# Edits to a nanobody against a SigE family sigma factor

The target is a SigE family RNA polymerase sigma factor from Propionibacteriales.

Target sequence: MAGGRSEREAEFVAFATARTPTLFRLALLLTGEWYAAEDLVQDTLATVYRRWGRVAAAANPAAYARATLVNTHLSARRRRSSTERPVPEPDAGVTHDPDPALRATLLGALARLEPADRAVVVLRFWEDLDVAATAELVGSTPTAVRARCHRALGRLRDLLGHDLHHLRTD

Starting nanobody, numbered sequentially along the chain: QVQLVESGGGLVQAGGSLRLSCAASGSLSSFSGIGWYRQAPGKERELVAAIFSLLGVPYYADSVKGRFTISRDNAKNTVYLQMNSLKPEDTAVYYCAASKKGKKNYYWGQGTQVTVSS

Structure prediction before any mutation:
């Protein structure tokens, strides 16, 4: 169909298809729930598509998409905090999917962190961003990122026991 | 209310093909994503493939990439999973699942059995 699909759409779909595995993993770690992760990826892809000319021309389109995902997530949390109820605590330990006990416990523990702390620890240790890059991405300072990491790792250790010693980066 | 009805499962020899269908009771555009999970006896349910409403962008699990293709027909509110080069390890109940923006749960179909014999 001549009017059904443009070159712009084809380029975007190819990019998005290559990125969805990494974007979905990050979204799952940040949200704690498969359905919320799908929503976040969908919203992220919509934003990237709307800005496709800019994203395709960026020095690192994959990093652009990751930043978009993180910013989309954090903006949604700010709106909820300012207008209604506290951040819900997803119960990843009572999922409908049969996950390994350790993975379910980890996602559940991450979900119990405050959103800013969770974002920082996920970016630092699952996305392997350094402190400076993490601070820039979340709109914070390196000092605040270090403090959030310290608190988040301490909280995770308390929730999961001592299994987390190898996740720290000093 | 969302209803998802799977069809197309069955028994097939290794190396063969099947096409699963998932008919949704409402517009596919109302979902953030719709896709297929599978669960073998005694195993974890796992996401196999999903299709996002934006331009039909697909996601595939590594175990099926290159062998399975997810697609949709918006006019029929139906999502398809074309499964090629099937292996005994693909034997499972396959579930269609969808989520709507802001919901804390999935809508699940009843499942369809896929059995791949050696």
């Amino acid at each position: 169909m001549a009017g059904g699909r443009s070159e712009r759409e084809a380029e975007f779909v190819a990019f998005a298809t290559a990125r969805t595995p990494t974007l979905f993993r990050l979204a799952l770690l940040l949200t704690g729930e498969w359905y919320a992760a799908e929503d976040l990826v969908q919203d992220t892809l919509a934003t990237v598509y709307r800005r496709w000319g800019r994203v395709a021309a960026a020095a690192n389109p994959a990093a652009y998409a990751r930043a978009t995902l993180v910013n989309t997530h954090l903006s949604a949390r700010r709106r909820r905090s300012s207008t209604e109820r506290p951040v819900p605590e997803p119960d990843a330990g009572v999922t409908h999917d049969p996950d390994p006990a350790l993975r379910a416990t980890l996602l559940g523990a991450l979900a119990r962190l405050e959103p800013a702390d969770r974002a920082v620890v996920v970016l630092r240790f699952w996305e392997d961003l350094d402190v400076a890059a993490t601070a820039e991405l979340v709109g914070s300072t390196p000092t605040a990122v270090r403090a959030r990491c310290h608190r988040a790792l301490g909280r995770l250790r308390d929730l999961l026991g001592h299994d987390l010693h190898h996740l720290r980066t000093d | 209310q969302v209803q998802l009805v799977e069809s197309g499962g069955g028994l097939v020899q290794a190396g063969g093909s099947l096409r699963l269908s998932c008919a949704a009771s409402g517009s596919l555009s109302s979902f953030s994503g719709i896709g297929w999970y599978r669960q073998a006896p005694g195993k974890e349910r796992e996401l196999v493939a999903a299709i996002f409403s934006l331009l039909g962008v697909p996601y595939y699990a590594d175990s099926v990439k290159g062998r399975f293709t997810i697609s949709r027909d918006n006019a029929k509110n139906t999502v398809y999973l074309q499964m090629n080069s099937l292996k005994p390890e693909d034997t499972a109940v396959y579930y269609c699942a969808a989520s709507k923006k802001g919901k804390k749960n999935y809508y699940w179909g009843q499942g369809t059995q896929v059995t791949v014999s050696s």

All structures and effects on binding described here come from computation, not experiment.

## Leu54→Tyr and Val57→Phe

The starting nanobody is the initial reference. In its CDR2, Leu54 rests against target Phe12, Leu45, Ala46 and Tyr49, and Val57 against Ala16 and Leu45. With both made aromatic, the variant scores far below the reference and cannot be placed reliably on the target. The rings may crowd this helical surface, though their effects cannot be separated.

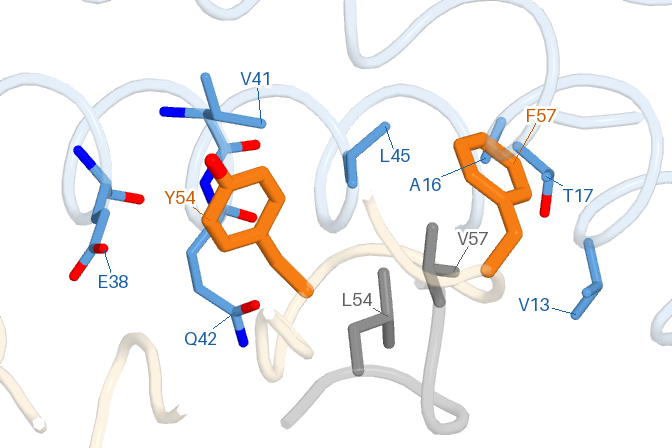
Leu54→Tyr and Val57→Phe overlaid on the reference pose near target Ala16 and Leu45, with old side chains gray, new ones orange and target residues blue. Throughout, dashed lines are the polar contacts of just the one model drawn; the text follows the consensus of the predictions, so the two can differ.

## Leu55→Ile and Tyr59→Lys

Binder Leu55 contacts target Glu9, Phe12, Val13 and Tyr49, while binder Tyr59, also in CDR2, lies against Thr20 and Pro21. The edits are predicted to destabilize the complex greatly, leaving no dependable pose. Altered branching at 55 or a charge replacing the ring at 59 could disrupt nonpolar packing.

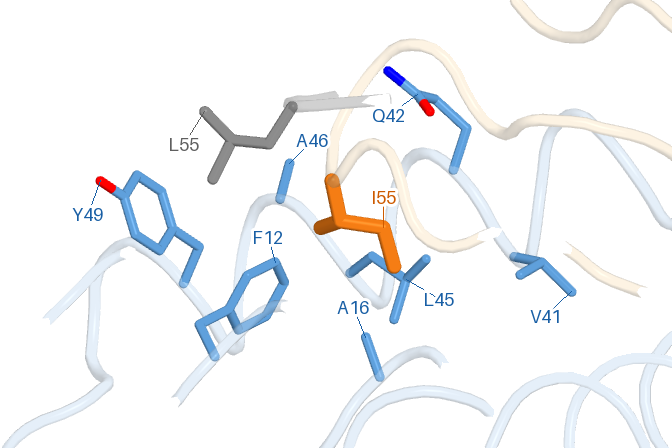
Leu55→Ile overlaid on the reference pose, with target Phe12, Leu45 and Tyr49.

## Gly33→Tyr, Pro58→Asn and Ser99→Leu

In the binder, CDR1 Gly33 grazes target Glu38, and CDR3 Ser99 hydrogen-bonds to it. Binder Pro58 meets target Thr17 and makes a backbone hydrogen bond to Thr20. This variant scores far below the reference, and its placement is uncertain. Bulk beside Glu38 or a looser CDR2 may be responsible.

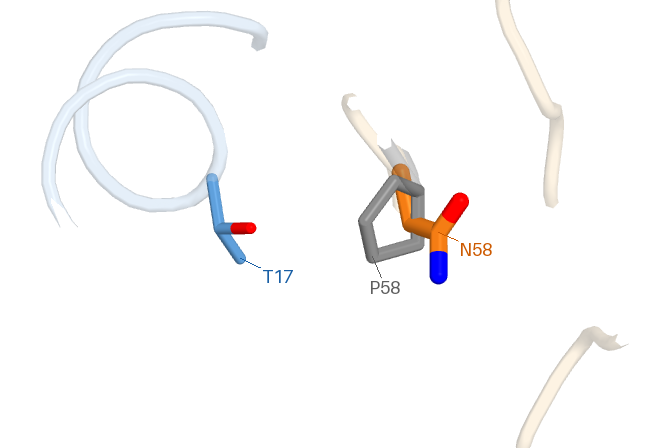
Pro58→Asn overlaid on the reference pose beside target Thr17.

## Tyr59→Trp

This edit enlarges the binder ring that lies against target Thr20 and Pro21. The variant is predicted to bind much more weakly. No trustworthy pose emerges, but the result suggests that the site accommodates an indole poorly.

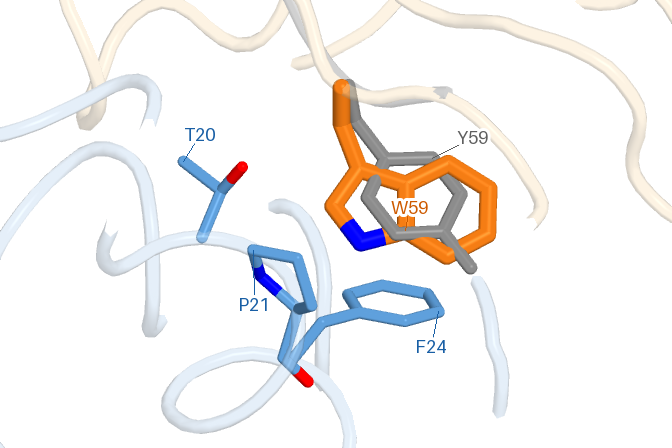
Tyr59→Trp overlaid on the reference pose near target Thr20, Pro21 and Phe24.

## Lys101→Asn and Asn105→Gln

In CDR3, Lys101 touches target Asp39 and forms a salt bridge with Asp43, whereas Asn105 only brushes target Tyr35. Together the edits score far below the reference, with no reliable contacts to inspect. Losing the positive charge opposite the aspartates is a plausible cause, although that edit is not isolated.

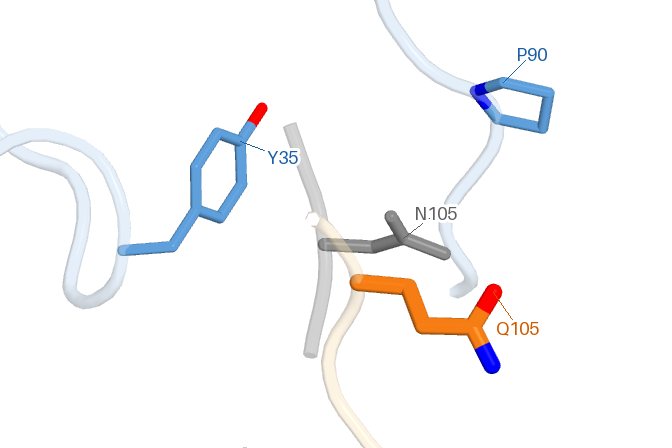
Asn105→Gln with target Tyr35 and Pro90.

## Leu54→Val, Lys101→Arg and Lys104→Arg

Binder Leu54 occupies the patch formed by target Phe12, Leu45, Ala46 and Tyr49. In CDR3, Lys101 faces target Asp39 and Asp43, and Lys104 lies along target Tyr35. The variant is predicted to bind more tightly and becomes the reference.

Val54 no longer reaches Tyr49. Arg101 keeps the Asp43 salt bridge, while Arg104 adds a salt bridge to target Glu33 and a hydrogen bond to Tyr35. Polar gains may outweigh the lost packing, but no single edit can be credited.

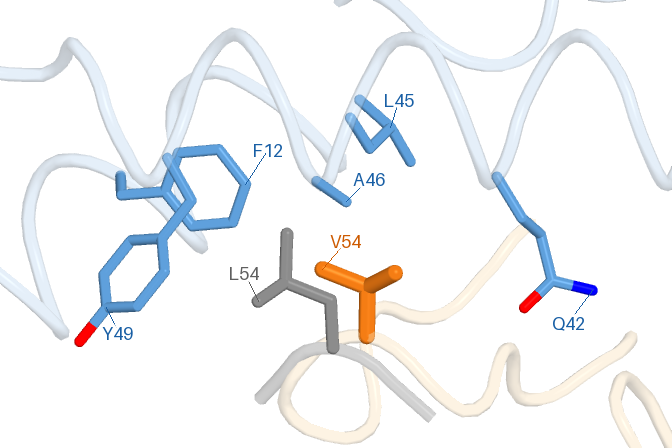
Leu54→Val among target Phe12, Leu45, Ala46 and Tyr49.

## Val54→Phe and Arg104→Lys

Binder Val54 touches target Phe12, Leu45 and Ala46, and binder Arg104 engages Glu33 and Tyr35. The variant scores above the reference and replaces it, carrying Arg101 forward.

Phe54 reaches target Tyr49 and forms a backbone hydrogen bond to Gln42. Lys104 keeps the Glu33 salt bridge and the Tyr35 packing, without the hydrogen bond. Elsewhere, binder Ser32 gains a hydrogen bond to Gln42, and framework Tyr37 and Leu47 meet target Val94 and His96, respectively. The phenyl ring probably fills the nonpolar patch more completely.

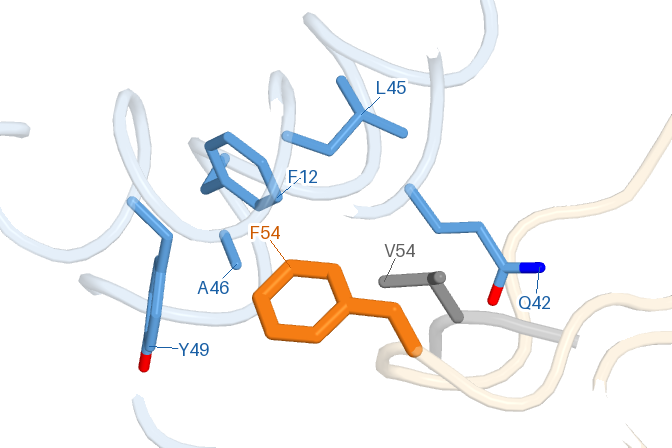
Val54→Phe among target Phe12, Gln42, Leu45, Ala46 and Tyr49.

## Phe54→Val

Binder Phe54, which spans target Phe12, Leu45, Ala46 and Tyr49, returns to valine with nothing else changed. The edit is predicted to destabilize the complex, so phenylalanine stays. The pose shifts, leaving Val54 against target Gln42. Binder Ser32 loses its hydrogen bonds to Gln42, and Tyr37 parts from target Val94. This comparison isolates the benefit of phenylalanine over valine and suggests that the ring anchors CDR2.

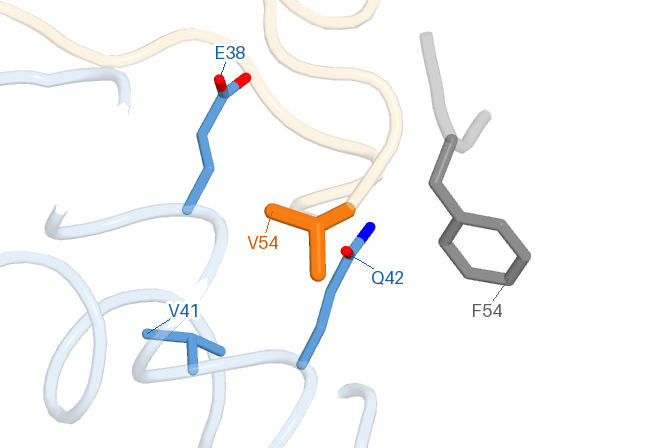
Phe54→Val near target Glu38, Val41 and Gln42, with the reference overlaid on the variant's pose.

## Leu55→Gly

In the reference, Leu55 sits among target Glu9, Phe12, Val13 and Tyr49, and its backbone hydrogen-bonds to Arg5. Without this side chain, the nanobody is predicted to bind far more weakly. It adopts a different pose in which Gly55 makes only glancing contact with target Thr20. Lost hydrophobic burial and added loop flexibility are likely reasons.

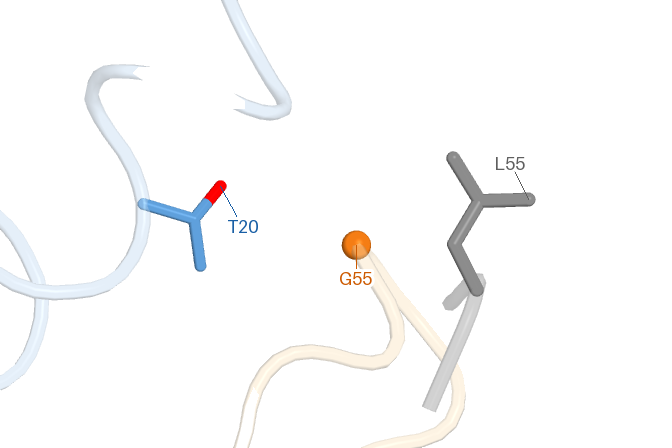
Leu55→Gly near target Thr20, with the reference overlaid on the variant's pose.

## Ser32→Thr, Pro58→Thr and Ser99→Tyr

Binder Ser32 and Ser99 hydrogen-bond to target Gln42 and Glu38, respectively, and binder Pro58 rests on Thr17. The combination scores far below the reference.

Thr32 retains only the backbone bond to Gln42, and the Thr58 backbone bonds to target Thr20. Tyr99 lies against target Tyr35, Glu38 and Asp39, hydrogen-bonding to Asp39 and the Tyr35 backbone. However, binder Ser53 loses its backbone bond to Gln42, and the framework contacts of Tyr37 with Val94 and Leu47 with His96 disappear. These losses may outweigh the gains, though the contacts do not readily explain so large a drop.

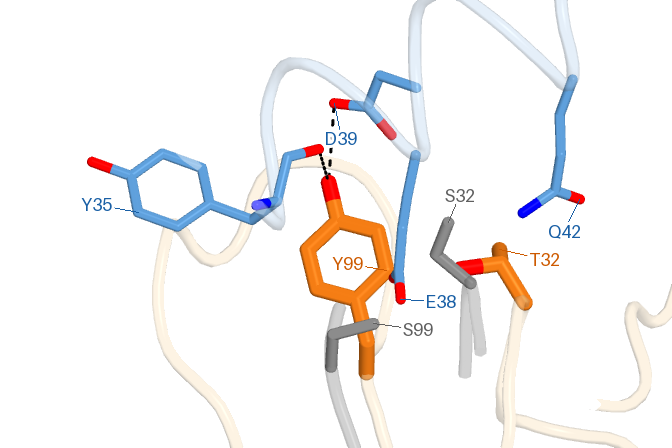
Ser99→Tyr and Ser32→Thr with target Tyr35, Glu38, Asp39 and Gln42.

## Phe52→Glu, Leu55→Lys and Val57→Thr

In CDR2, Phe52 contacts target Phe24, Glu38 and Gln42, Leu55 covers the surface around target Phe12 and Val13, and Val57 meets target Ala16 and Leu45. Making all three polar is predicted to destabilize the complex severely, and no credible pose remains. Charged and polar groups are probably costly to bury here.

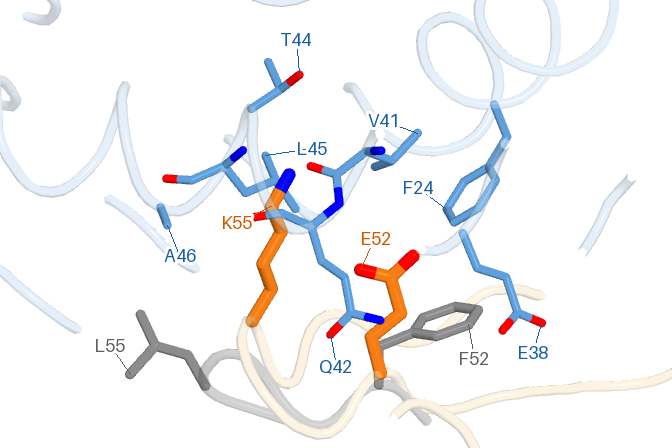
Leu55→Lys and Phe52→Glu overlaid on the reference pose near target Phe24, Glu38, Gln42 and Leu45.

## Phe52→Tyr

This edit adds a hydroxyl to the binder ring that rests on target Phe24, Glu38 and Gln42. It is predicted to stabilize the complex, and the variant becomes the reference. Tyr52 preserves the packing and hydrogen-bonds to Glu38, while binder Ser99 gives up its own bond to that residue. Tyrosine may be the better-placed donor for the carboxylate.

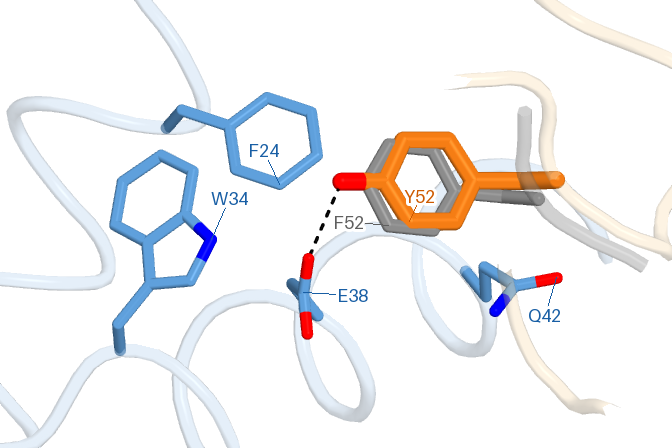
Phe52→Tyr with target Phe24, Trp34, Glu38 and Gln42.

## Val57→Tyr and Arg101→His

Binder Val57 sits against target Ala16 and Leu45, and binder Arg101 now forms salt bridges with Asp39 and Asp43. The variant scores far below the reference and has no well-defined placement. A ring may be too large at 57, as the earlier variant containing Phe57 also suggests, and a mostly neutral histidine would pair poorly with aspartates.

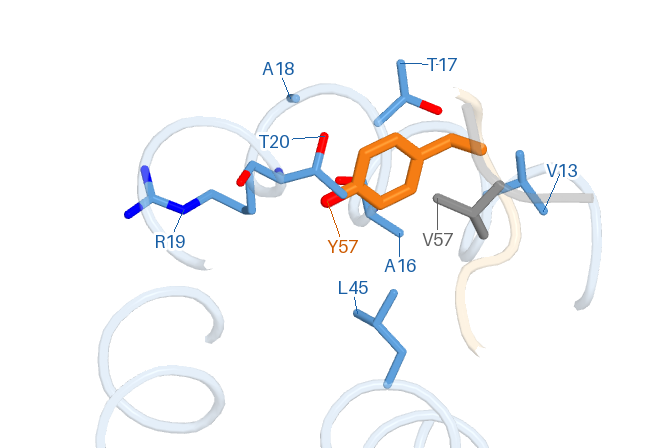
Val57→Tyr overlaid on the reference pose near target Ala16, Thr17, Thr20 and Leu45.

## Lys104→Phe

Binder Lys104 lies along target Tyr35 and forms salt bridges with Glu33 and Glu89. With phenylalanine here, the nanobody is predicted to bind much more weakly, and its pose is unresolved. Since lysine and arginine both appear in favorable variants, this acidic site probably needs a positive charge.

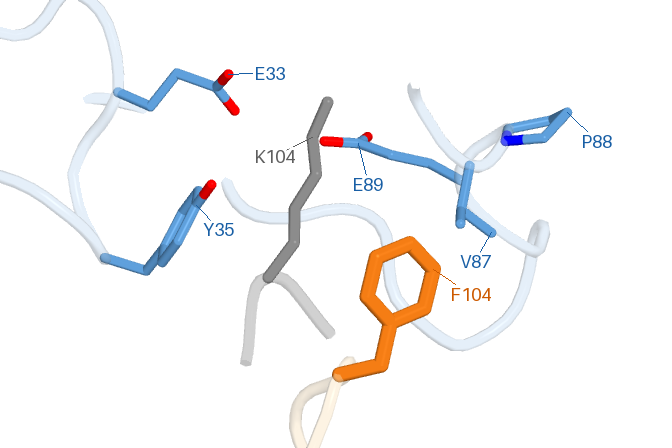
Lys104→Phe overlaid on the reference pose near target Glu33, Tyr35 and Glu89.

## Tyr59→His

In the reference, Tyr59 contacts target Thr20, Phe24 and Trp34. The histidine variant scores about level with it and is not carried forward. His59 keeps these neighbors and adds a hydrogen bond to Thr20, which perhaps compensates for its smaller packing surface.

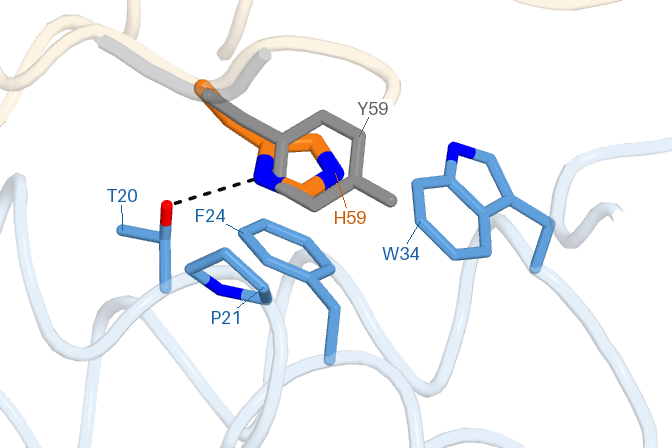
Tyr59→His with target Thr20, Pro21, Phe24 and Trp34.

## Arg101→Leu and Lys104→Asp

Binder Arg101 pairs with target Asp39 and Asp43, and binder Lys104 with Glu33 and Glu89. Removing one charge and reversing the other gives a variant that scores far below the reference and cannot be positioned with confidence. Lost salt bridges and repulsion from the glutamates are the likely causes.

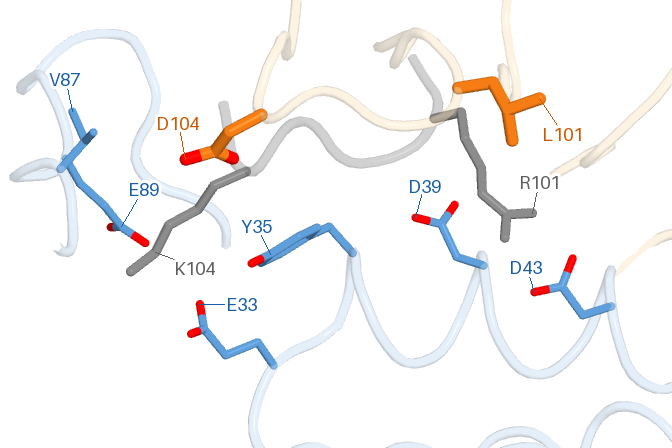
Arg101→Leu and Lys104→Asp overlaid on the reference pose near target Glu33, Asp39, Asp43 and Glu89.

## Final design and what the predictions favor

The best design carries Phe52→Tyr, Leu54→Phe and Lys101→Arg. It scores far above the starting nanobody, and its interface is modelled with confidence.

Final sequence: QVQLVESGGGLVQAGGSLRLSCAASGSLSSFSGIGWYRQAPGKERELVAAIYSFLGVPYYADSVKGRFTISRDNAKNTVYLQMNSLKPEDTAVYYCAASKRGKKNYYWGQGTQVTVSS

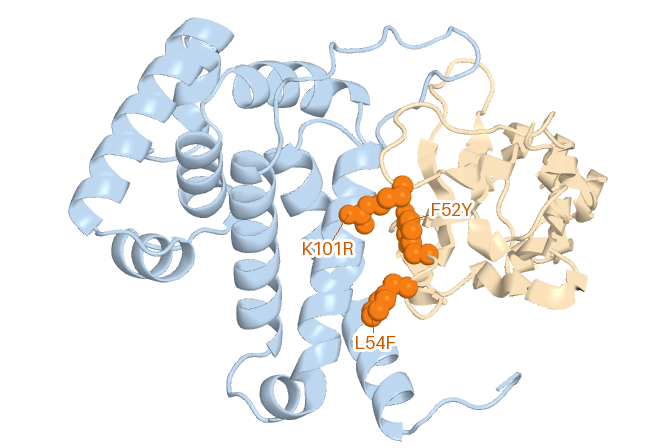
The final complex, with the target pale blue, the binder pale orange and side chains that differ from the start as orange spheres.

The predictions favor a largely hydrophobic CDR2 against the target's helices. Binder Phe54 covers target Phe12, Leu45, Ala46 and Tyr49, flanked by leucine at 55 and a compact valine at 57. Position 52 favors tyrosine, which both packs and hydrogen-bonds to target Glu38, while 59 accepts tyrosine or histidine.

CDR3 appears to need positive side chains, at 101 for target Asp39 and Asp43 and at 104 for Glu33 and Glu89, although the advantage of arginine over lysine at 101 is never isolated. Around these positions, binder Ser32 and Ser53 hydrogen-bond to target Gln42, and binder Tyr106 rests on Trp34 and Tyr35 while bonding to Glu38.

Single edits argue against valine at 54, glycine at 55, tryptophan at 59 and phenylalanine at 104. Combined edits suggest, less firmly, avoiding rings at 57, charges within the CDR2 contact surface, bulk at 99, and the loss of Pro58 or of the positive charge at 101.